# Substitutions in a minibinder against (S)-2-haloacid dehalogenase

The target, an (S)-2-haloacid dehalogenase from Alphaproteobacteria: MAAKWFPEAVAFDVIETVFSLEELRPLLVAAGLPSEALELWFAQILRDGFALDASGVYRPFRDVASATLETYIVERRDAAATRLAAVIDGFAQLKPHPDAGIAFRRLHEAGIRIFTLTNGSTEATAKLLQASGLDQFVEETLSVDDVRHWKPRREVYLYAAQRAGIAAGKLALVAAHGWDVHGAGCAGLRTVYIARSNKYPRIMRAPDAVVESLAEASEALVHYGIPSTRDRGDGWKATARSRHKPLKMASPGLG

The starting 63-residue binder: MSERDYEKLREVVEELERRGFSDDEIVEGARLLFRAIMAEEGKEISEERMREVLEEFVREKRR

This is the structural model for those sequences.
Amino acid sequence: MAAKWFPEAVAFDVIETVFSLEELRPLLVAAGLPSEALELWFAQILRDGFALDASGVYRPFRDVASATLETYIVERRDAAATRLAAVIDGFAQLKPHPDAGIAFRRLHEAGIRIFTLTNGSTEATAKLLQASGLDQFVEETLSVDDVRHWKPRREVYLYAAQRAGIAAGKLALVAAHGWDVHGAGCAGLRTVYIARSNKYPRIMRAPDAVVESLAEASEALVHYGIPSTRDRGDGWKATARSRHKPLKMASPGLG
Amino acid sequence: MSERDYEKLREVVEELERRGFSDDEIVEGARLLFRAIMAEEGKEISEERMREVLEEFVREKRR
């Protein structure tokens, strides 16, 4: 059985992971879009942001979100610019998941340093943290704006480790997105996937742990630990150096 | 949230438009109804409750 590992620091993904996108839904409806557009639109933001980054172009999250939203409503000329702006501004007005406070407090009381790492802006993240009272637990809010690459570029995760002043292998990333967990793992971070709605994509680099909530993530990071052996040779190209083949995931996450 | 809840949200938006509220007020009203829907904890919001929320919003904005 693999030894258990506990992090010195944790970087949380922000949008969807800590803060729910659900507050955007009424804003989309007010702008004349169907309520189910939220998931597709958010996926399009990420797709276009990744495409821009892959082609060497940096655009901030807000600009990509605005452009993709406008594409969505070309035929719906009755949408008022004010209502569209309200949708975009809504990324700074999200509510945390109900267990975020318990999770952050638990980590903080255990002496685990907390960072956020977002494709969004530090300004929007700061507003979210302040409005929810979570800012008291967060050491630093980090954004891709600082390195001008989107996640899942390895530069972003290595930047977070640099800001935390620790080796990449001592930083844990917590996210509800498979692409984020994948990128972090490829960059050498430890990873926790929060499986709220979707199973982890099996073609991506497996997380070290899979949980179902922020509270459960904090329990794993504080009490149960996650597997300590990262060099298990799981076959990813970033591991062409001496990484190991899989341990069958003995804990949650790599069934 | 059910599709019926989101149809009620759209109906409130349309009603506020018919009553001549500004875009900012319509956004605020949509948020208010959304939070009332979330307060039902998985149950569909009733027509009666939806109308209570709408008429209270209208009263507050027209004072």

The site was mostly helical. One stretch of the target ran from Glu22 and Glu23 through the nonpolar Pro26, Leu27, Val29 and Ala30, with Arg25 and Ser35 nearby. Another supplied Thr82, Arg83 and Ala86, and a loop added Gln93. The binder met this surface with its first two helices. All structures and outcomes here were computed by structure prediction, not measured in an assay.

## 1. Val27Phe

Binder Val27, in helix 2, packed against target Arg83 and Ala86. Phenylalanine was predicted to impair binding severely. The ring kept those partners and also reached target Leu27, Ala30 and Val87, so it may have been too bulky to let the helices seat properly.

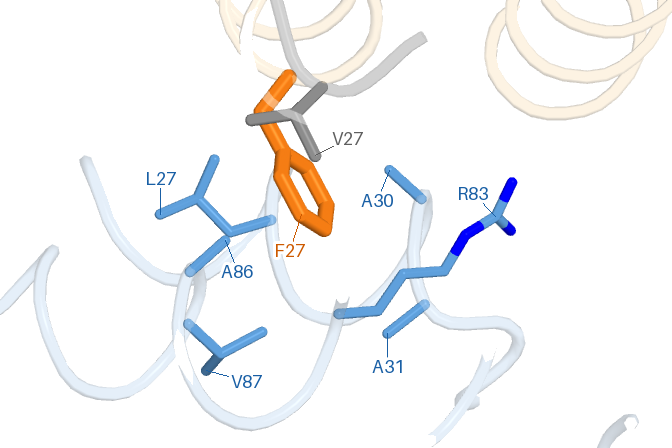
Val27Phe near target Leu27, Arg83, Ala86 and Val87, with the old side chain gray, the new one orange and target residues blue. Dashes in these pictures mark polar contacts in a single prediction; some don't hold up in repeat predictions, and the text doesn't count them.

## 2. Tyr6Lys

In helix 1, binder Tyr6 hydrogen-bonded to target Arg25 and lay against Arg25 and Ser35. With lysine, predicted binding was essentially unchanged, and the working design kept tyrosine. Lysine lost Arg25 but retained Ser35 and formed a salt bridge with target Glu36, plausibly an even trade.

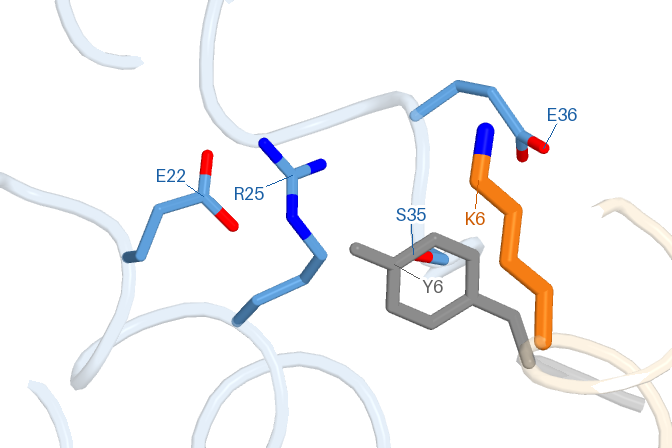
Tyr6Lys with target Arg25, Ser35 and Glu36.

## 3. Phe34Leu

Binder Phe34, in helix 2, rested on target Glu22, Glu23 and Pro26. The predicted effect of leucine was strongly negative, and no reliable pose emerged. A flat ring can cover proline and the aliphatic parts of glutamates, which a smaller, branched side chain probably could not match.

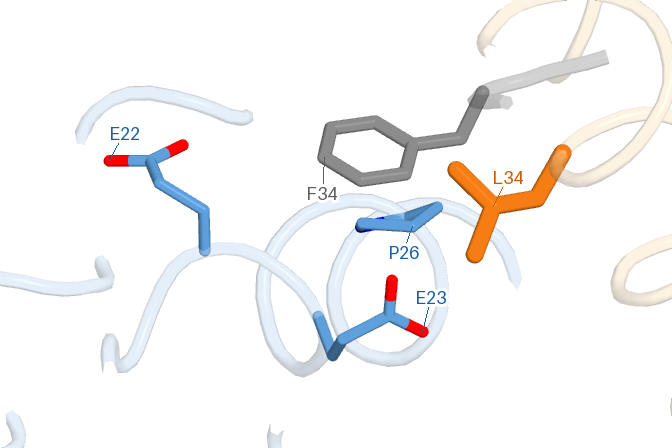
Phe34Leu with target Glu22, Glu23 and Pro26.

## 4. Val13Ala, Glu17Arg and Phe34Lys

Binder Val13 touched target Ala30, Glu17 formed a salt bridge with target Arg83, and Phe34 covered the Pro26 patch. This candidate underperformed badly in silico and could not be placed with confidence. Lost packing and a positive charge facing Arg83 were both plausible causes, but could not be separated.

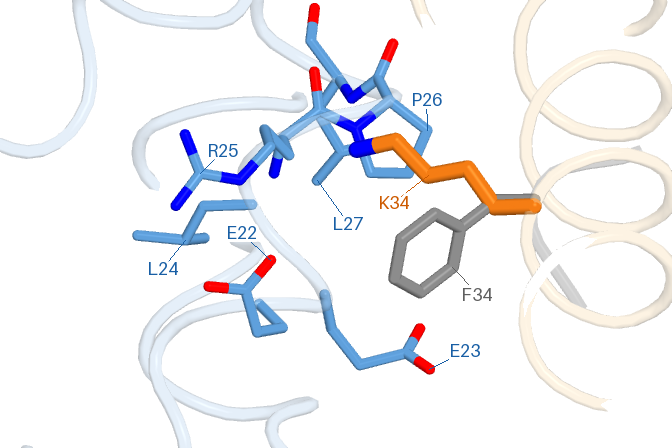
Phe34Lys, overlaid on the earlier pose, with target Glu22, Glu23 and Pro26.

## 5. Phe34Trp, Ile37Arg and Leu54Phe

Of these binder residues, only Phe34 steadily touched the target, at Glu22, Glu23 and Pro26; Ile37 lay further along helix 2 and Leu54 in helix 3. Predicted binding was greatly reduced, with no dependable pose. Tryptophan may have been too large, or the other substitutions may have disturbed the binder's fold.

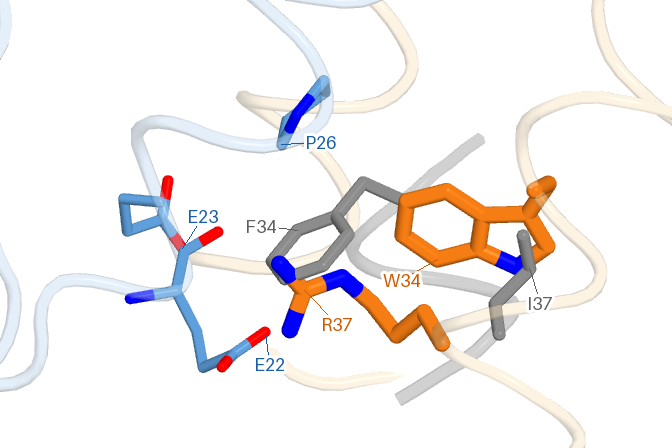
Phe34Trp and Ile37Arg, overlaid on the earlier pose, with target Glu22, Glu23 and Pro26.

## 6. Leu9Phe, Glu17Ile and Asp24Ser

Binder Leu9 packed on target Pro26 and Val29, Glu17 paired with Arg83, and Asp24 grazed Thr82. Together the substitutions were predicted to impair binding greatly, and the pose became uncertain. Crowding at position 9 or loss of the salt bridge could each have contributed.

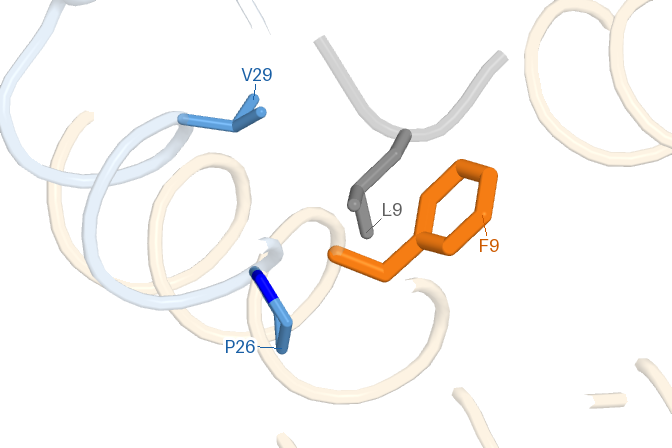
Leu9Phe, overlaid on the earlier pose, with target Pro26 and Val29.

## 7. Asp23Glu

Early in helix 2, binder Asp23 packed against target Thr82 and Arg83 and formed a salt bridge with the latter. Glutamate had a large negative predicted effect. It kept the salt bridge and the Thr82 contact but no longer packed on Arg83. Charge alone seemed insufficient; the shorter acid probably held the arginine more snugly.

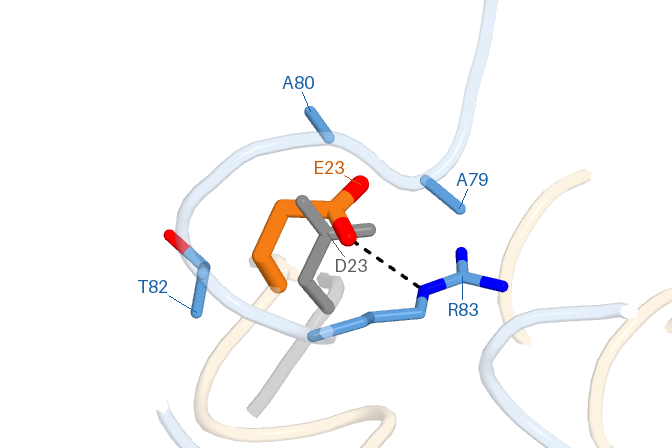
Asp23Glu with target Thr82 and Arg83.

## 8. Val27Ile

This substitution added one carbon to the binder side chain lying against target Arg83 and Ala86. It was predicted to improve binding, and the candidate became the working design. Isoleucine kept the same partners, perhaps filling the space more fully without the bulk of phenylalanine. An unfavorable approach of binder Glu3 to target Glu36 also disappeared.

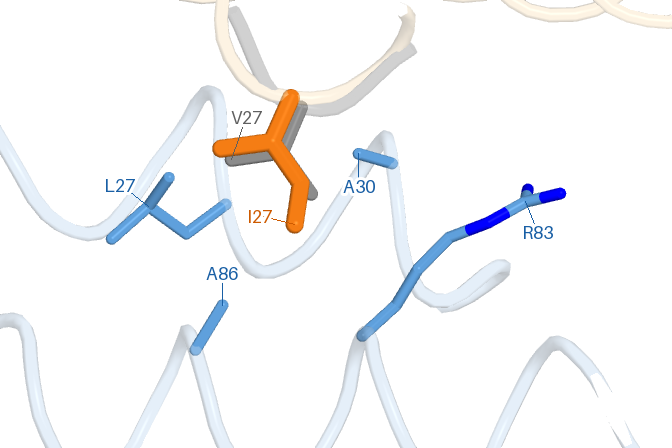
Val27Ile with target Leu27, Ala30, Arg83 and Ala86.

## 9. Tyr6Phe, Glu17Met and Ile26Leu

Binder Tyr6 hydrogen-bonded to target Arg25, while Glu17 and Ile26 both met Arg83. The candidate fell far below the Ile27 working design in silico. Phe6 kept its packing without the hydrogen bond, Leu26 still touched Arg83, and Met17 only brushed it. Binder Glu3 again approached target Glu36. The missing salt bridge was a likely contributor, though it was not tested alone.

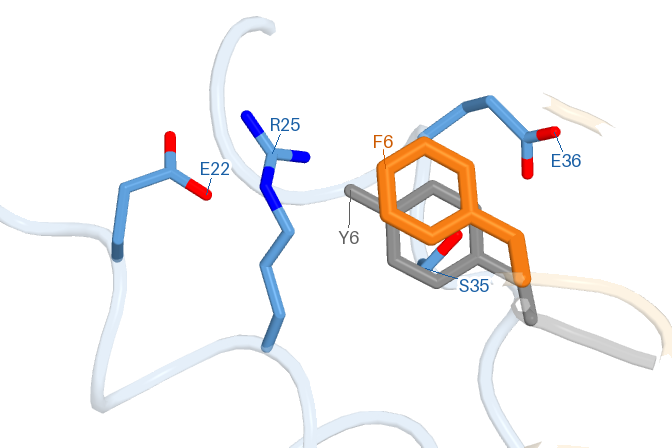
Tyr6Phe with target Arg25, Ser35 and Glu36.

## 10. Leu9Ala, Val12Leu and Phe34Leu

Binder Leu9 and Phe34 shared target Pro26, whereas Val12 had no lasting target contact. Predicted binding dropped steeply, and no trustworthy pose was found. Phe34Leu had done as much alone in the starting design, and shortening Leu9 probably uncovered more of the same patch.

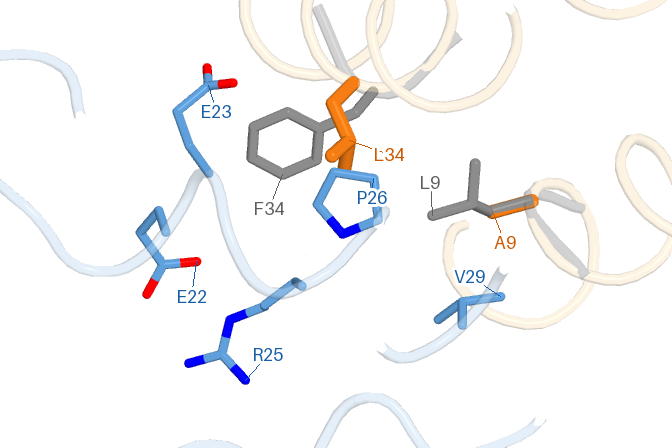
Phe34Leu and Leu9Ala, overlaid on the earlier pose, with target Glu22, Glu23, Pro26 and Val29.

## 11. Leu9Met

Here binder Leu9, on target Pro26 and Val29, was replaced alone. The predicted effect was negative. Methionine touched the same residues, so the contacts did not explain the loss; its greater flexibility may have made for a looser fit.

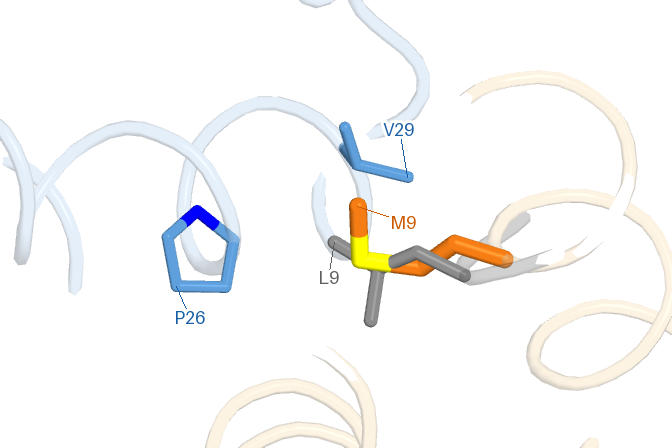
Leu9Met with target Pro26 and Val29.

## 12. Ala30Ile

Binder Ala30, midway along helix 2, only skimmed target Pro26 and Ala30 in the working design. Isoleucine underperformed in silico. It packed on both, but binder Leu9 lost target Val29 and binder Glu3 moved near target Glu36. The extra bulk probably displaced helix 1.

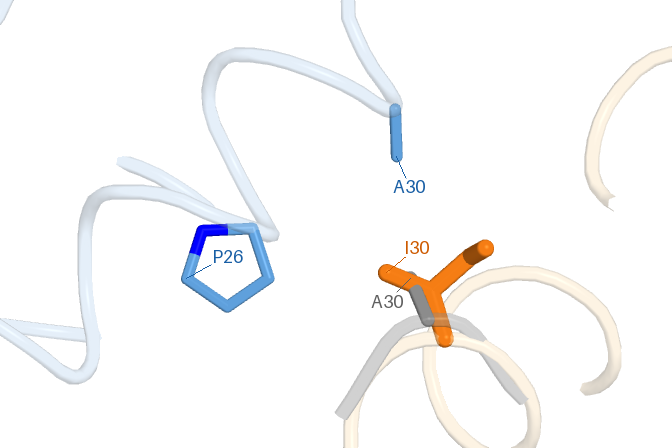
Ala30Ile with target Pro26 and Ala30.

## 13. Ala30Gly

This candidate removed the binder methyl group facing target Pro26 and Ala30. Predicted binding was reduced. Glycine kept only a faint contact with Pro26; binder Arg31 now packed on that proline, and Tyr6 lost its hydrogen bond to target Arg25. Alanine seemed to be the right size for the gap, and it also favors helices more than glycine does.

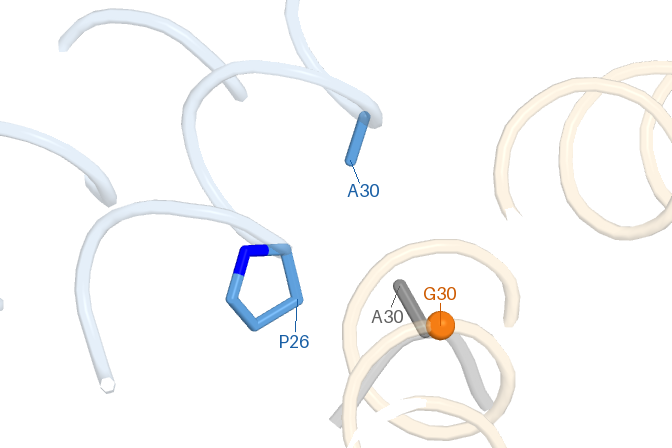
Ala30Gly with target Pro26 and Ala30.

## 14. Glu17Trp

Binder Glu17, in helix 1, both packed against target Arg83 and paired with its charge. Tryptophan was predicted to impair binding sharply and gave no convincing pose. Although aromatic rings can stack on arginine, this one apparently could not replace the acid. Every candidate lacking Glu17 had fared poorly, consistent with a need for the salt bridge.

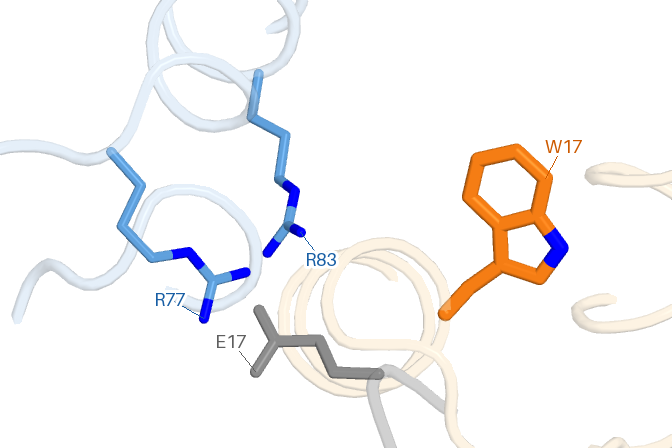
Glu17Trp, overlaid on the earlier pose, with target Arg77 and Arg83.

## 15. Val12Phe, Phe21Leu and Arg35His

Binder Val12 and the loop residue Phe21 made no steady target contact. Arg35, in helix 2, formed a salt bridge with target Glu23 but sat near the like charge of Lys95. This candidate outperformed the working design in silico, and all three substitutions were kept.

His35 hydrogen-bonded to and packed on target Glu23 without the Lys95 repulsion, and binder Arg31 now formed a salt bridge with Glu23. That rearrangement could explain the gain. Phe12 and Leu21 still had no steady target contact but may have altered the binder's own packing, so no single substitution could be credited.

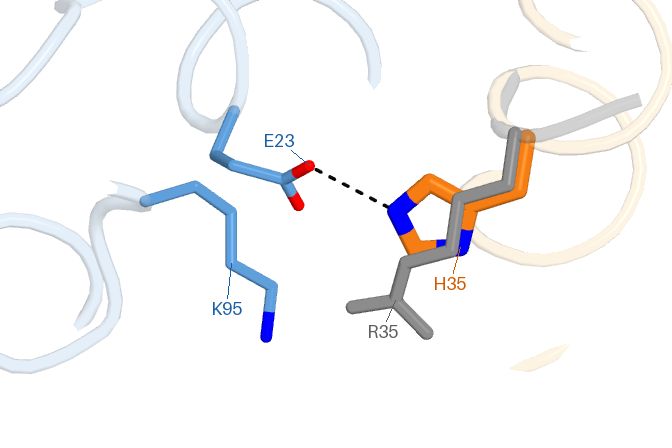
Arg35His with target Glu23 and Lys95.

## The final design and what the target favors

The best design carried Val12Phe, Phe21Leu, Val27Ile and Arg35His: MSERDYEKLREFVEELERRGLSDDEIIEGARLLFHAIMAEEGKEISEERMREVLEEFVREKRR

Its modelled interface was confident, and its predicted binding was much improved over the start.

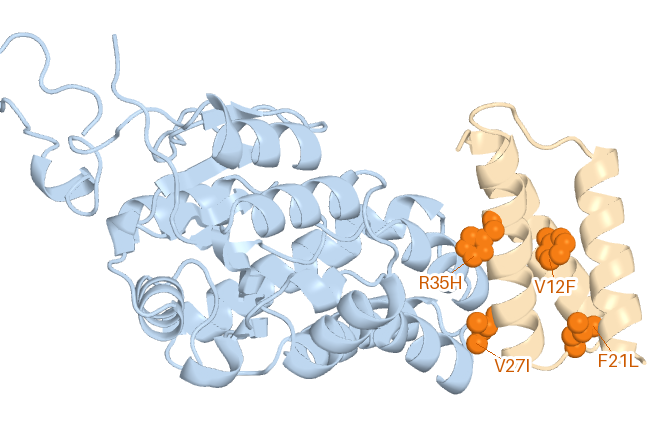
The final complex, with the target pale blue, the binder pale orange and side chains that differ from the start as orange spheres.

The predictions favored a binder that gripped target Arg83 and covered target Pro26. Around Arg83, they preferred glutamate at binder position 17, the short aspartate at 23 and isoleucine at 27, with Ile26 packing alongside. Around Pro26, they preferred phenylalanine at 34, leucine at 9 and alanine at 30, with Val13 on target Ala30 nearby.

The polar edges appeared more adaptable. Binder position 6 accepted tyrosine or lysine, and target Glu23 was well served by His35 and Arg31, the latter also hydrogen-bonding to target Gln93.

The predictions argued against removing the acid at 17, lengthening the one at 23, shrinking Phe34, putting methionine at 9 or glycine at 30, and forcing phenylalanine into 27 or isoleucine into 30. At those last two positions, added contact came with poorer predicted binding, suggesting that fit mattered more than bulk.